The nanobody in this record covers one compact patch of the VRR-NUC domain-containing protein from Hyphomicrobiales: the outer face of a helix near the start of the chain, together with the loop and strand that follow it. VRR-NUC domains belong to a family of nucleases. The patch is mostly greasy, with an acidic residue in the middle and basic ones towards its ends. Both the structures and the verdicts on binding given here were computed from predicted models, not measured at the bench. Whether any of these designs binds in reality is unknown.

Target sequence: MERTKETDIQRAICDYLALKGYFFWRQNTGGMFREGRYFSLPKYSMRGIPDIILIKGGRFIGIEVKNKTGKLSPHQADFARECVKNGGDYIVAKSIDDVQAAGL

Starting nanobody: QVQLQESGGGLVQAGGSLRLSCAASGSISGGDIMGWYRQAPGKEREFVAAISPSGVTLYADSVKGRFTISRDNAKNTVYLQMNSLKPEDTAVYYCAVKKYSGRTYDYWGQGTQVTVSS

The two are predicted to dock like this:
């Protein structure tokens, strides 16, 4: 149930971004591919990559989707820090409202 | 490969209502975004409203509270209920379908004229 809630929030956010005409994609990290096997990370792969990645005005914008009680994992927190340090934006979104508040 | 047929346009007095319909046929799926744009003579085409397959909606500020977009996925049809119409709403209204993320819509209808008299 709780994972379904994050999936529903992610879908709503993606729908919103698509309606706005932004360039974005879902980073493939699970979902219906949980049955996928060959899940070894190649050299130079990065952990904690956001659920949704968007490019706007030449900027990388990562959107990590959480339900109301969700927290960043250590890998997600590490990614967020490196993202901001290197000039990207990182948004933790629990609803479309959070995405709008970030100026999207 | 996708064909769009708008209907429901016409002449209406200010304050009146119209309901536009757009039936989509061909290689369309319930996963496609559908929307409405409008173009007045001598102006650029502007966004009016769009609806996602899951029912998320987006409206232009100029129509919020007056227009309602809805869809019937079984019929591949999108509707635009236009209430409290103003002369500024006069335009050709186009139905559009977007199959991928990006700023452009993939398919457009021929348009239906909406004229709002004062």
């Amino acid at each position: 149930m709780e994972r379904t809630k994050e999936t529903d929030i992610q879908r709503a956010i993606c729908d919103y971004l698509a309606l706005k005409g932004y360039f974005f994609w879902r980073q493939n990290t699970g979902g219906m591919f949980r049955e996928g096997r060959y899940f070894s990370l190649p050299k130079y792969s990065m952990r904690g990559i956001p659920d949704i990645i968007l490019i706007k005005g030449g900027r990388f914008i990562g959107i990590e989707v959480k339900n109301k009680t969700g927290k960043l994992s250590p890998h997600q927190a590490d990614f967020a820090r490196e993202c901001v340090k290197n000039g990207g934006d990182y948004i933790v979104a629990k609803s479309i409202d959070d995405v709008q508040a970030a100026g999207l | 490969q996708v064909q769009l047929q708008e209907s429901g346009g016409g002449l209406v007095q200010a304050g009146g209502s119209l309901r536009l319909s757009c039936a989509a046929s061909g290689s369309i799926s319930g996963g496609d975004i559908m929307g409405w744009y409008r173009q007045a003579p001598g102006k650029e085409r502007e966004f009016v409203a769009a609806i996602s397959p899951s029912g998320v909606t987006l409206y232009a500020d100029s129509v919020k509270g007056r227009f309602t977009i809805s869809r019937d996925n079984a019929k591949n049809t999108v509707y635009l209920q236009m209430n409290s119409l103003k002369p500024e709403d006069t335009a050709v209204y186009y139905c559009a379908v977007k199959k991928y993320s990006g700023r452009t819509y993939d398919y457009w209808g021929q348009g239906t004229q909406v004229t709002v008299s004062s």

Residues were numbered sequentially along each chain, not by an antibody scheme. In the starting model, CDR2 did most of the work. The binder's Ser52 and Ser54 hydrogen-bonded to the target's Asp15, Val56 lay over Ala12, Asp15, Tyr16 and Leu19, and Leu58 rested on Leu19 and Lys20. From CDR1, Ile33 sat against Ala18 and Leu19, while Lys98 in CDR3 hydrogen-bonded to the backbone of Ala18. Each trial below was built on the running best at that point.

Trial 1 paired Ala50Gly in CDR2 with Ser101Thr in CDR3. What the double variant did to binding, relative to the starting design, was predicted to be to improve it, and it became the running best. The contacts did not show why. Residue 50 grazed the target's Leu19 before and after, and residue 101 had no lasting target contact in either form. The two substitutions were never separated, so neither can be credited.

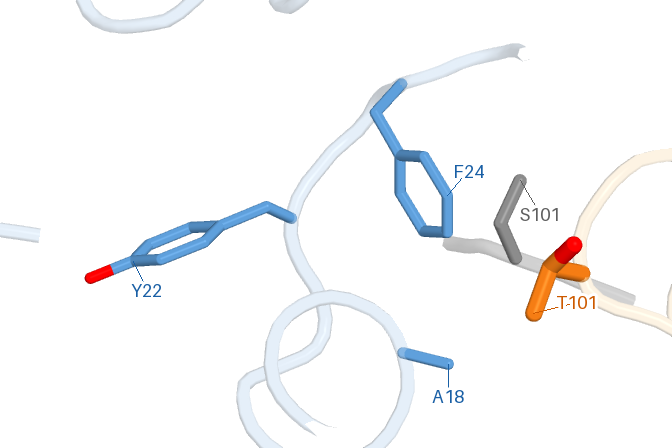
Ser101Thr in close-up, with the old side chain in gray, the new one in orange and the target's Ala18, Tyr22 and Phe24 in blue. Only one of the repeated predictions is pictured each time, with dashes for its possible hydrogen bonds; the discussion ignores those that don't recur across predictions.

Trial 2 introduced Ile51Tyr and Val56Ala, both in CDR2. With these in the binder, binding to the target was predicted to weaken by a large margin, and the running best stood. Ile51 had only brushed Leu19, but Val56 had been a central contact, touching Ala12, Asp15, Tyr16, Leu19 and Ile96. The model no longer placed either new residue reliably. Alanine offers less greasy surface than valine, which may have contributed, though the bulky Tyr51 arrived at the same time.

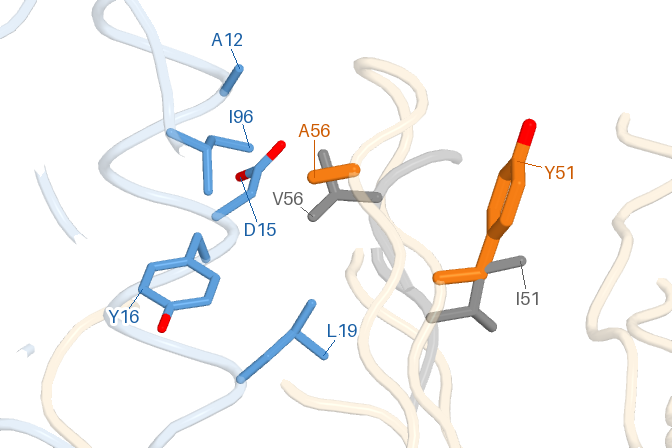
Val56Ala and Ile51Tyr, shown with the target's Ala12, Asp15, Tyr16, Leu19 and Ile96.

Trial 3 made Ser52Glu in CDR2 and Thr101Leu in CDR3. With this pair, the binder was expected to bind far less tightly, so it was not carried forward. Ser52 had hydrogen-bonded to Asp15 and rested against it, while Thr101 had no steady partner. No trustworthy placement emerged for the variant. Glutamate would bring a second negative charge up to Asp15, a likely source of repulsion, but the leucine at 101 was not tested apart from it.

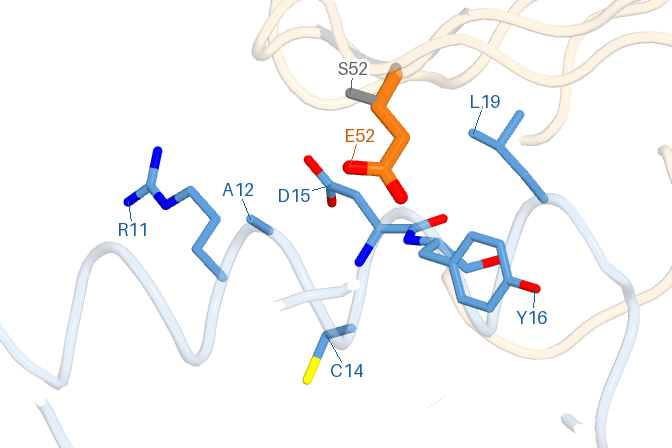
Ser52Glu, with the variant laid onto the earlier design's pose, near the target's Arg11, Ala12, Cys14, Asp15, Tyr16 and Leu19.

Trial 4 was a single substitution, Leu58Met: a much worse binder, by prediction, and the running best was kept. Leu58, at the far end of CDR2, had rested on the target's Leu19 and Lys20, and the model lost confidence in how the methionine variant docked. Both side chains are greasy and similar in size, so loss of hydrophobic character is not an obvious explanation. The contacts alone leave this result unexplained.

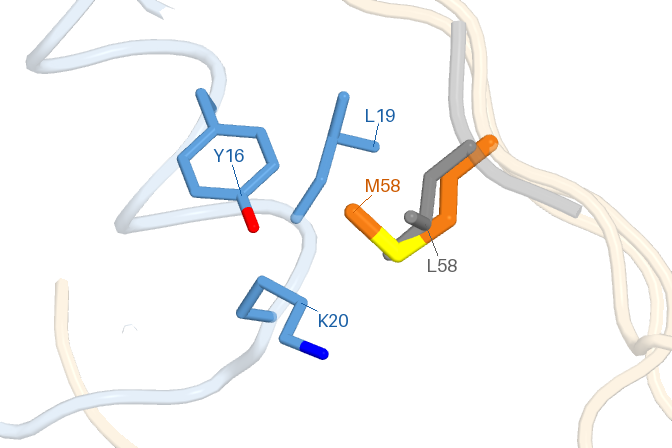
Leu58Met beside the target's Tyr16, Leu19 and Lys20.

Trial 5 combined two neighbours in CDR2, Ser52Arg and Pro53Asp. Following these substitutions, the target was predicted to be bound much worse than by the running best, which therefore stayed in place. Ser52 had held Asp15 through a hydrogen bond, and Pro53 had just touched the same residue. Neither replacement settled into a dependable position. Arg52 might have been attracted to Asp15 by charge, whereas Asp53 would be repelled by it; the trial cannot say how much each mattered.

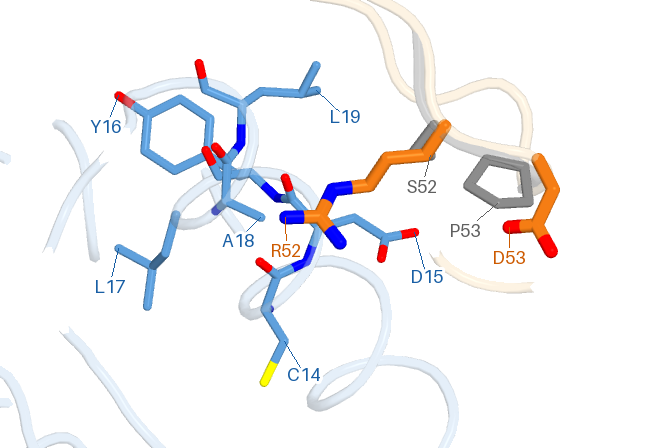
Ser52Arg and Pro53Asp, laid onto the earlier design's pose, with the target's Cys14, Asp15, Tyr16, Leu17, Ala18 and Leu19.

Trial 6 returned to position 58 with Leu58Lys. What this variant did to binding, relative to the running best, was predicted to be to reduce it severely, and it was dropped. The leucine's contacts with Leu19 and Lys20 were replaced by no reliable arrangement at all. A likely reason is charge: lysine puts a positive group where a greasy one had been, close to the target's own Lys20.

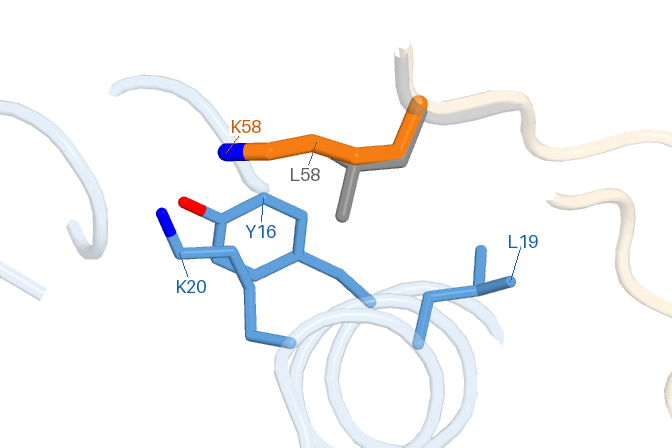
Leu58Lys, laid onto the earlier design's pose, near the target's Tyr16, Leu19 and Lys20.

Trial 7 tested Thr57Met, next door in CDR2. With it introduced, binding to the target was predicted to stay about the same, and the running best was left unchanged. Thr57 had grazed Leu19, and Met57 did no more than that. The longer, greasier side chain apparently found no additional surface to cover, which fits a residue at the margin of the interface.

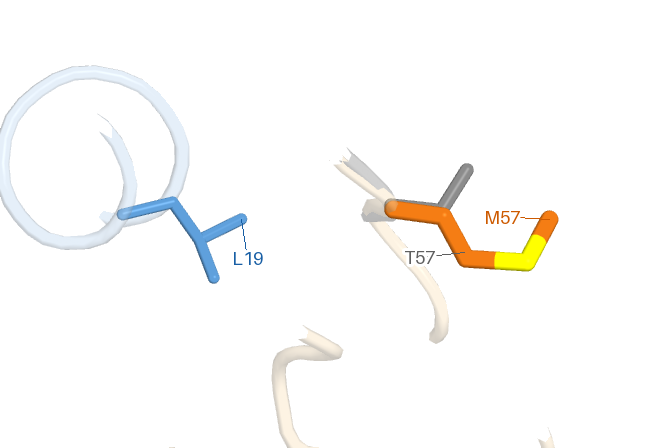
Thr57Met, with the target's Leu19.

Trial 8 changed Ser52 alone, to threonine. With Ser52Thr, the binder was expected to bind far less tightly, and the running best stood. The serine's hydrogen bond to Asp15 gave way to a variant without a dependable docked position. Threonine keeps the hydroxyl and adds only a methyl group, so polarity hardly changed. The inference is that this spot has little room for extra bulk.

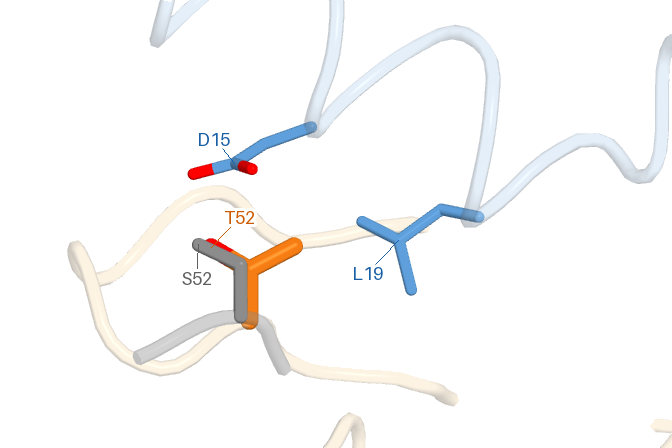
Ser52Thr, with the target's Asp15 and Leu19.

Trial 9 tried Leu58Tyr: a much worse binder, again by prediction, and it went no further. The contacts with Leu19 and Lys20 were once more lost to an uncertain pose. Tyrosine has a flat ring and a polar tip in place of leucine's compact branched chain, so a mismatch in shape is plausible, as it was for the unbranched methionine and lysine.

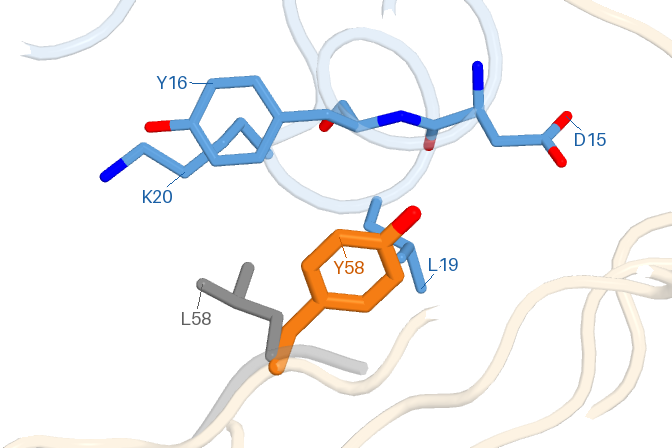
Leu58Tyr, laid onto the earlier design's pose, with the target's Asp15, Tyr16, Leu19 and Lys20.

Trial 10 joined Val56Leu to Leu58Gln. Following this pair, the target was predicted to be bound much worse than by the running best, which was retained. Val56 had covered the middle of the patch, from Ala12 to Ile96, and Leu58 its edge at Leu19 and Lys20. Neither new side chain could be placed with confidence. Glutamine's polar end suits a greasy contact poorly, but the effect of the slightly larger Leu56 cannot be separated from it.

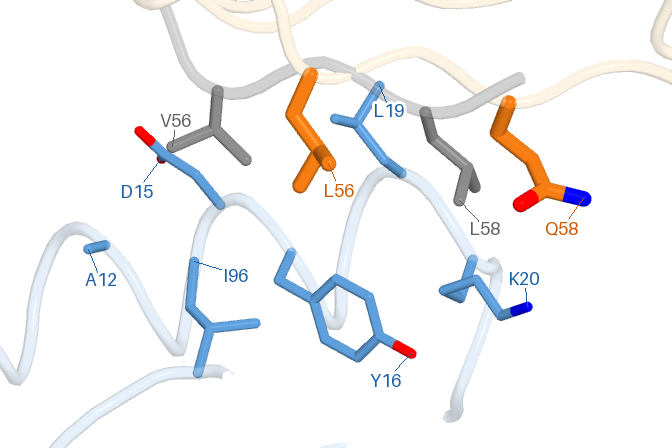
Val56Leu and Leu58Gln, with the target's Ala12, Asp15, Tyr16, Leu19, Lys20 and Ile96.

Trial 11 removed the side chain at position 52 with Ser52Gly. What this variant did to binding, relative to the running best, was predicted to be to improve it, and it became the new running best. The serine's hydrogen bond to Asp15 disappeared, leaving Gly52 in light contact with Asp15 and Leu19. In compensation, Pro53 moved against Asp15 and the backbone of Ser54 gained a hydrogen bond to it, although Val56 gave up its contacts with Asp15 and Leu19. Having no side chain, glycine probably let the loop sit closer.

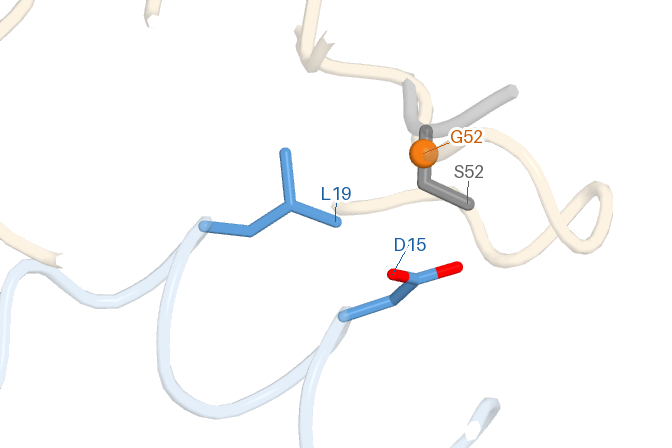
Ser52Gly, with the target's Asp15 and Leu19.

Trial 12 applied Gly52Asn and Ser54Ala to the new design. With both introduced, binding to the target was predicted to weaken greatly, so the running best was kept. Gly52 had made only light contacts, while Ser54 had held Asp15 through both its side chain and its backbone. The variant had no reliable pose. Alanine cannot make the side-chain hydrogen bond, a probable cost, but Asn52 also put bulk back at position 52.

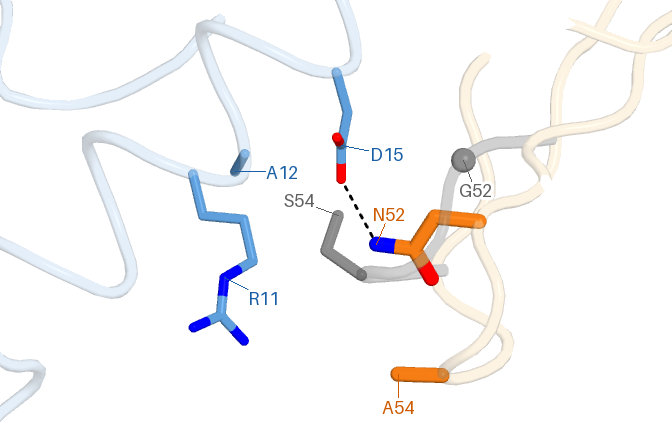
Gly52Asn and Ser54Ala, with the target's Arg11, Ala12 and Asp15.

Trial 13 brought in Ile51Met and Leu58Pro. With these, the binder was expected to bind about as tightly as before, and the running best did not change. The whole pose shifted. Met51 still only brushed Leu19, while Pro58 lay against Tyr16, Leu19 and Ile96. Two framework residues joined in: Tyr37 hydrogen-bonded to the backbone of Leu19, and Phe47 rested on Tyr16 and Leu19. In exchange, Ile33 lost Ala18, and Val56 lost Tyr16 and Ile96. The gains and losses seem to have roughly cancelled.

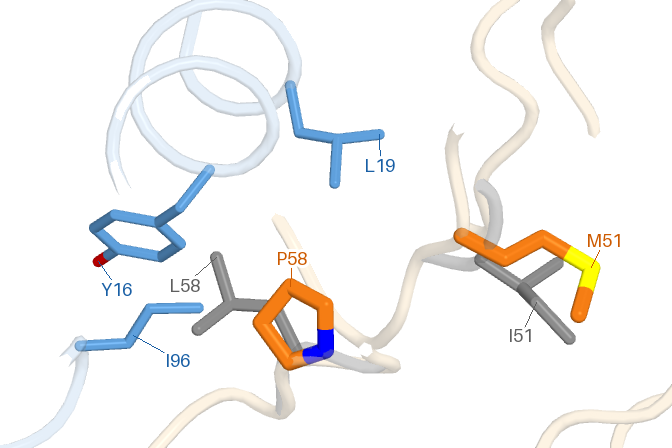
Leu58Pro and Ile51Met, with the old binder laid onto the new pose, near the target's Tyr16, Leu19 and Ile96.

Trial 14 moved to CDR3 with Arg103Tyr: no real change in binding, according to the prediction, and the running best remained. Neither the arginine nor the tyrosine held a steady contact with the target. Val56 regained Asp15 in this model, without a noticeable benefit. Distance from the target probably explains why such a large chemical change mattered so little.

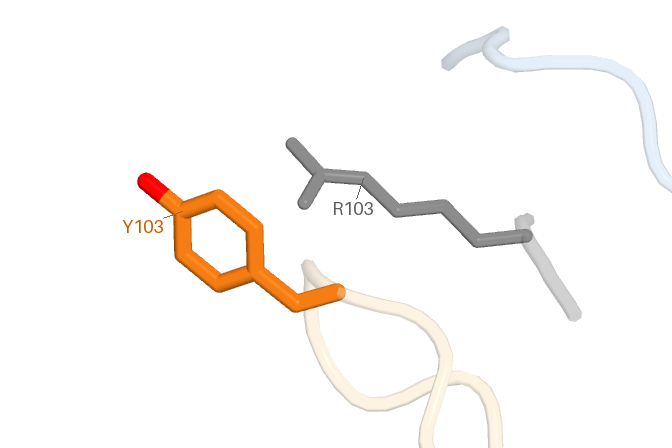
Arg103Tyr, with the old binder laid onto the new pose and no target residue close enough to be drawn.

Trial 15 combined Ser54Tyr and Thr57Ile in CDR2. Following these substitutions, the target was predicted to be bound better than by the running best, and the variant took its place. Tyr54 gave up the serine's side-chain hydrogen bond but kept the backbone one to Asp15, and its ring lay over Arg11 and Asp15. The backbones of Gly55 and Val56 also hydrogen-bonded to Asp15; Val56 regained contact with that residue and lost Tyr16. Ile57 still only grazed Leu19. The larger aromatic surface at 54 is a plausible source of the gain, though the pair was not split.

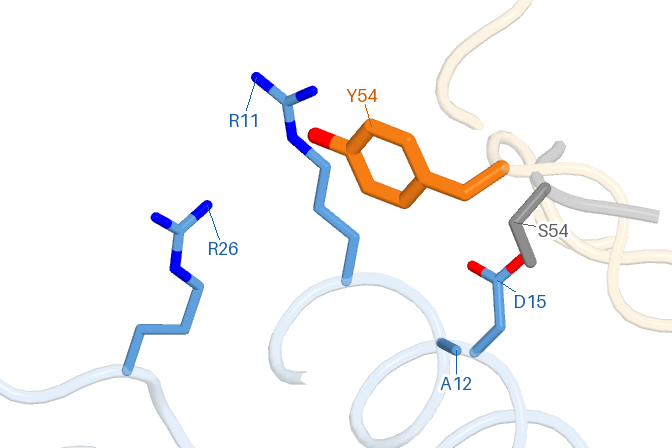
Ser54Tyr, with the target's Arg11, Ala12, Asp15 and Arg26.

Trial 16 made Tyr54Leu and Leu58Met together. What this variant did to binding, relative to the running best, was predicted to be to reduce it sharply, and it was set aside. Tyr54's contacts with Arg11 and Asp15, and Leu58's with Leu19 and Lys20, were not replaced by any dependable arrangement. Leu58Met had done similar damage alone in an earlier background, so the part played by Leu54 remains unknown.

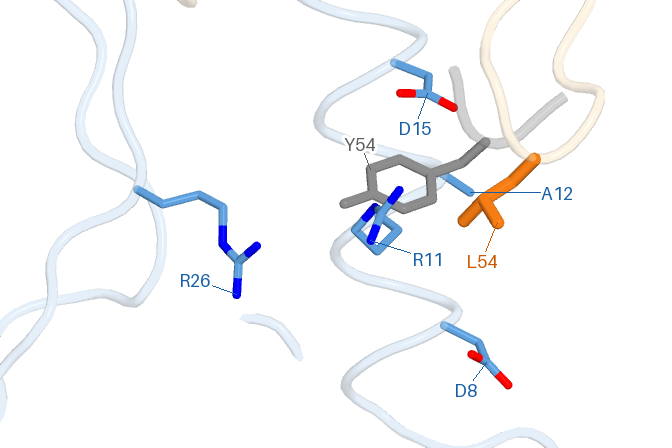
Tyr54Leu, with the target's Asp8, Arg11, Ala12, Asp15 and Arg26.

Trial 17 placed side chains on two glycines of CDR2, through Gly50Leu and Gly52Ser. With both introduced, binding to the target was predicted to weaken greatly, and the running best held. Gly50 had skimmed Leu19, and Gly52 had lightly touched Asp15 and Leu19. The model could not settle the variant on the target. Added bulk where the loop runs close to the helix is a likely problem, with the large Leu50 and the small Ser52 not distinguished.

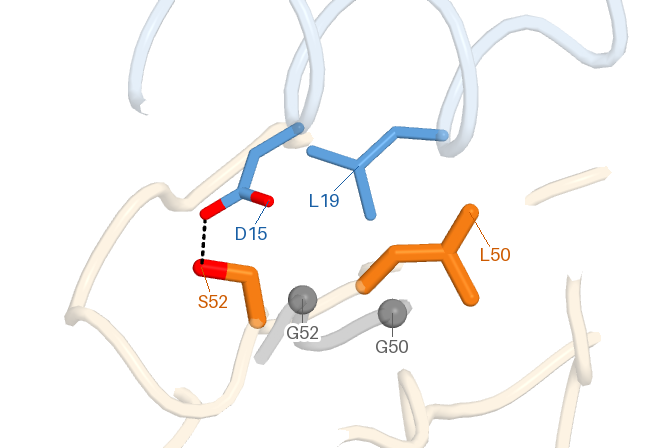
Gly52Ser and Gly50Leu, with the target's Asp15 and Leu19.

The best design overall was therefore the variant from trial 15, carrying Ala50Gly, Ser52Gly, Ser54Tyr, Thr57Ile and Ser101Thr. It was predicted to bind far better than the starting nanobody, with moderate confidence in its modelled interface.

Final nanobody: QVQLQESGGGLVQAGGSLRLSCAASGSISGGDIMGWYRQAPGKEREFVAGIGPYGVILYADSVKGRFTISRDNAKNTVYLQMNSLKPEDTAVYYCAVKKYTGRTYDYWGQGTQVTVSS

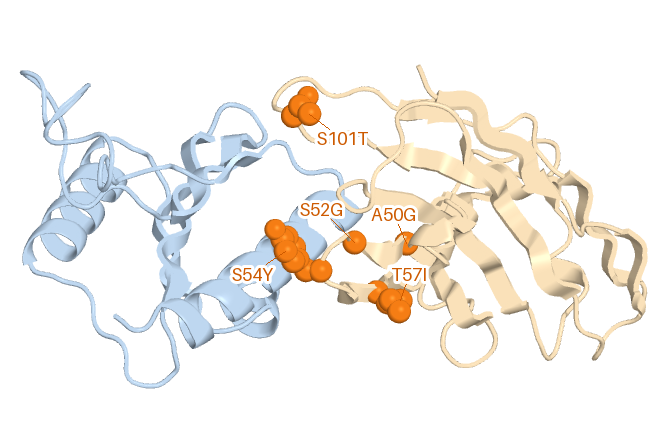
The whole final complex, with the target in pale blue, the binder in pale orange and the side chains that differ from the start as orange spheres.

What this target wants, as far as the predictions go, is a CDR2 that lies close along the helix and closes around Asp15. In the final model, the backbones of Tyr54, Gly55 and Val56 all hydrogen-bonded to that residue, and Pro53 rested against it. Position 52 favored glycine: threonine alone was strongly disfavored, and every other larger residue tried there failed in company with a second substitution. Position 54 appeared to favor a broad aromatic side chain over Arg11 and Asp15, with the reservation that Tyr54 arrived alongside Ile57.

The greasy contacts deserve protection. Val56 covered Ala12, Asp15, Leu19 and Ile96 in the final model, and both replacements tried, alanine and leucine, came with large predicted losses, though never alone. Leu58 was the most clearly tested position: methionine, lysine and tyrosine each failed singly, and only proline, paired with Ile51Met and a shifted pose, held level. Ile33 against Ala18 and Leu19, and Tyr100 against Phe24, completed the greasy contacts but were never varied. Positions 57 and 103 tolerated the single changes tried, and neither brought a gain. The predictions favor keeping leucine at 58 and valine at 56, leaving position 52 without a side chain, and avoiding added negative charge beside Asp15.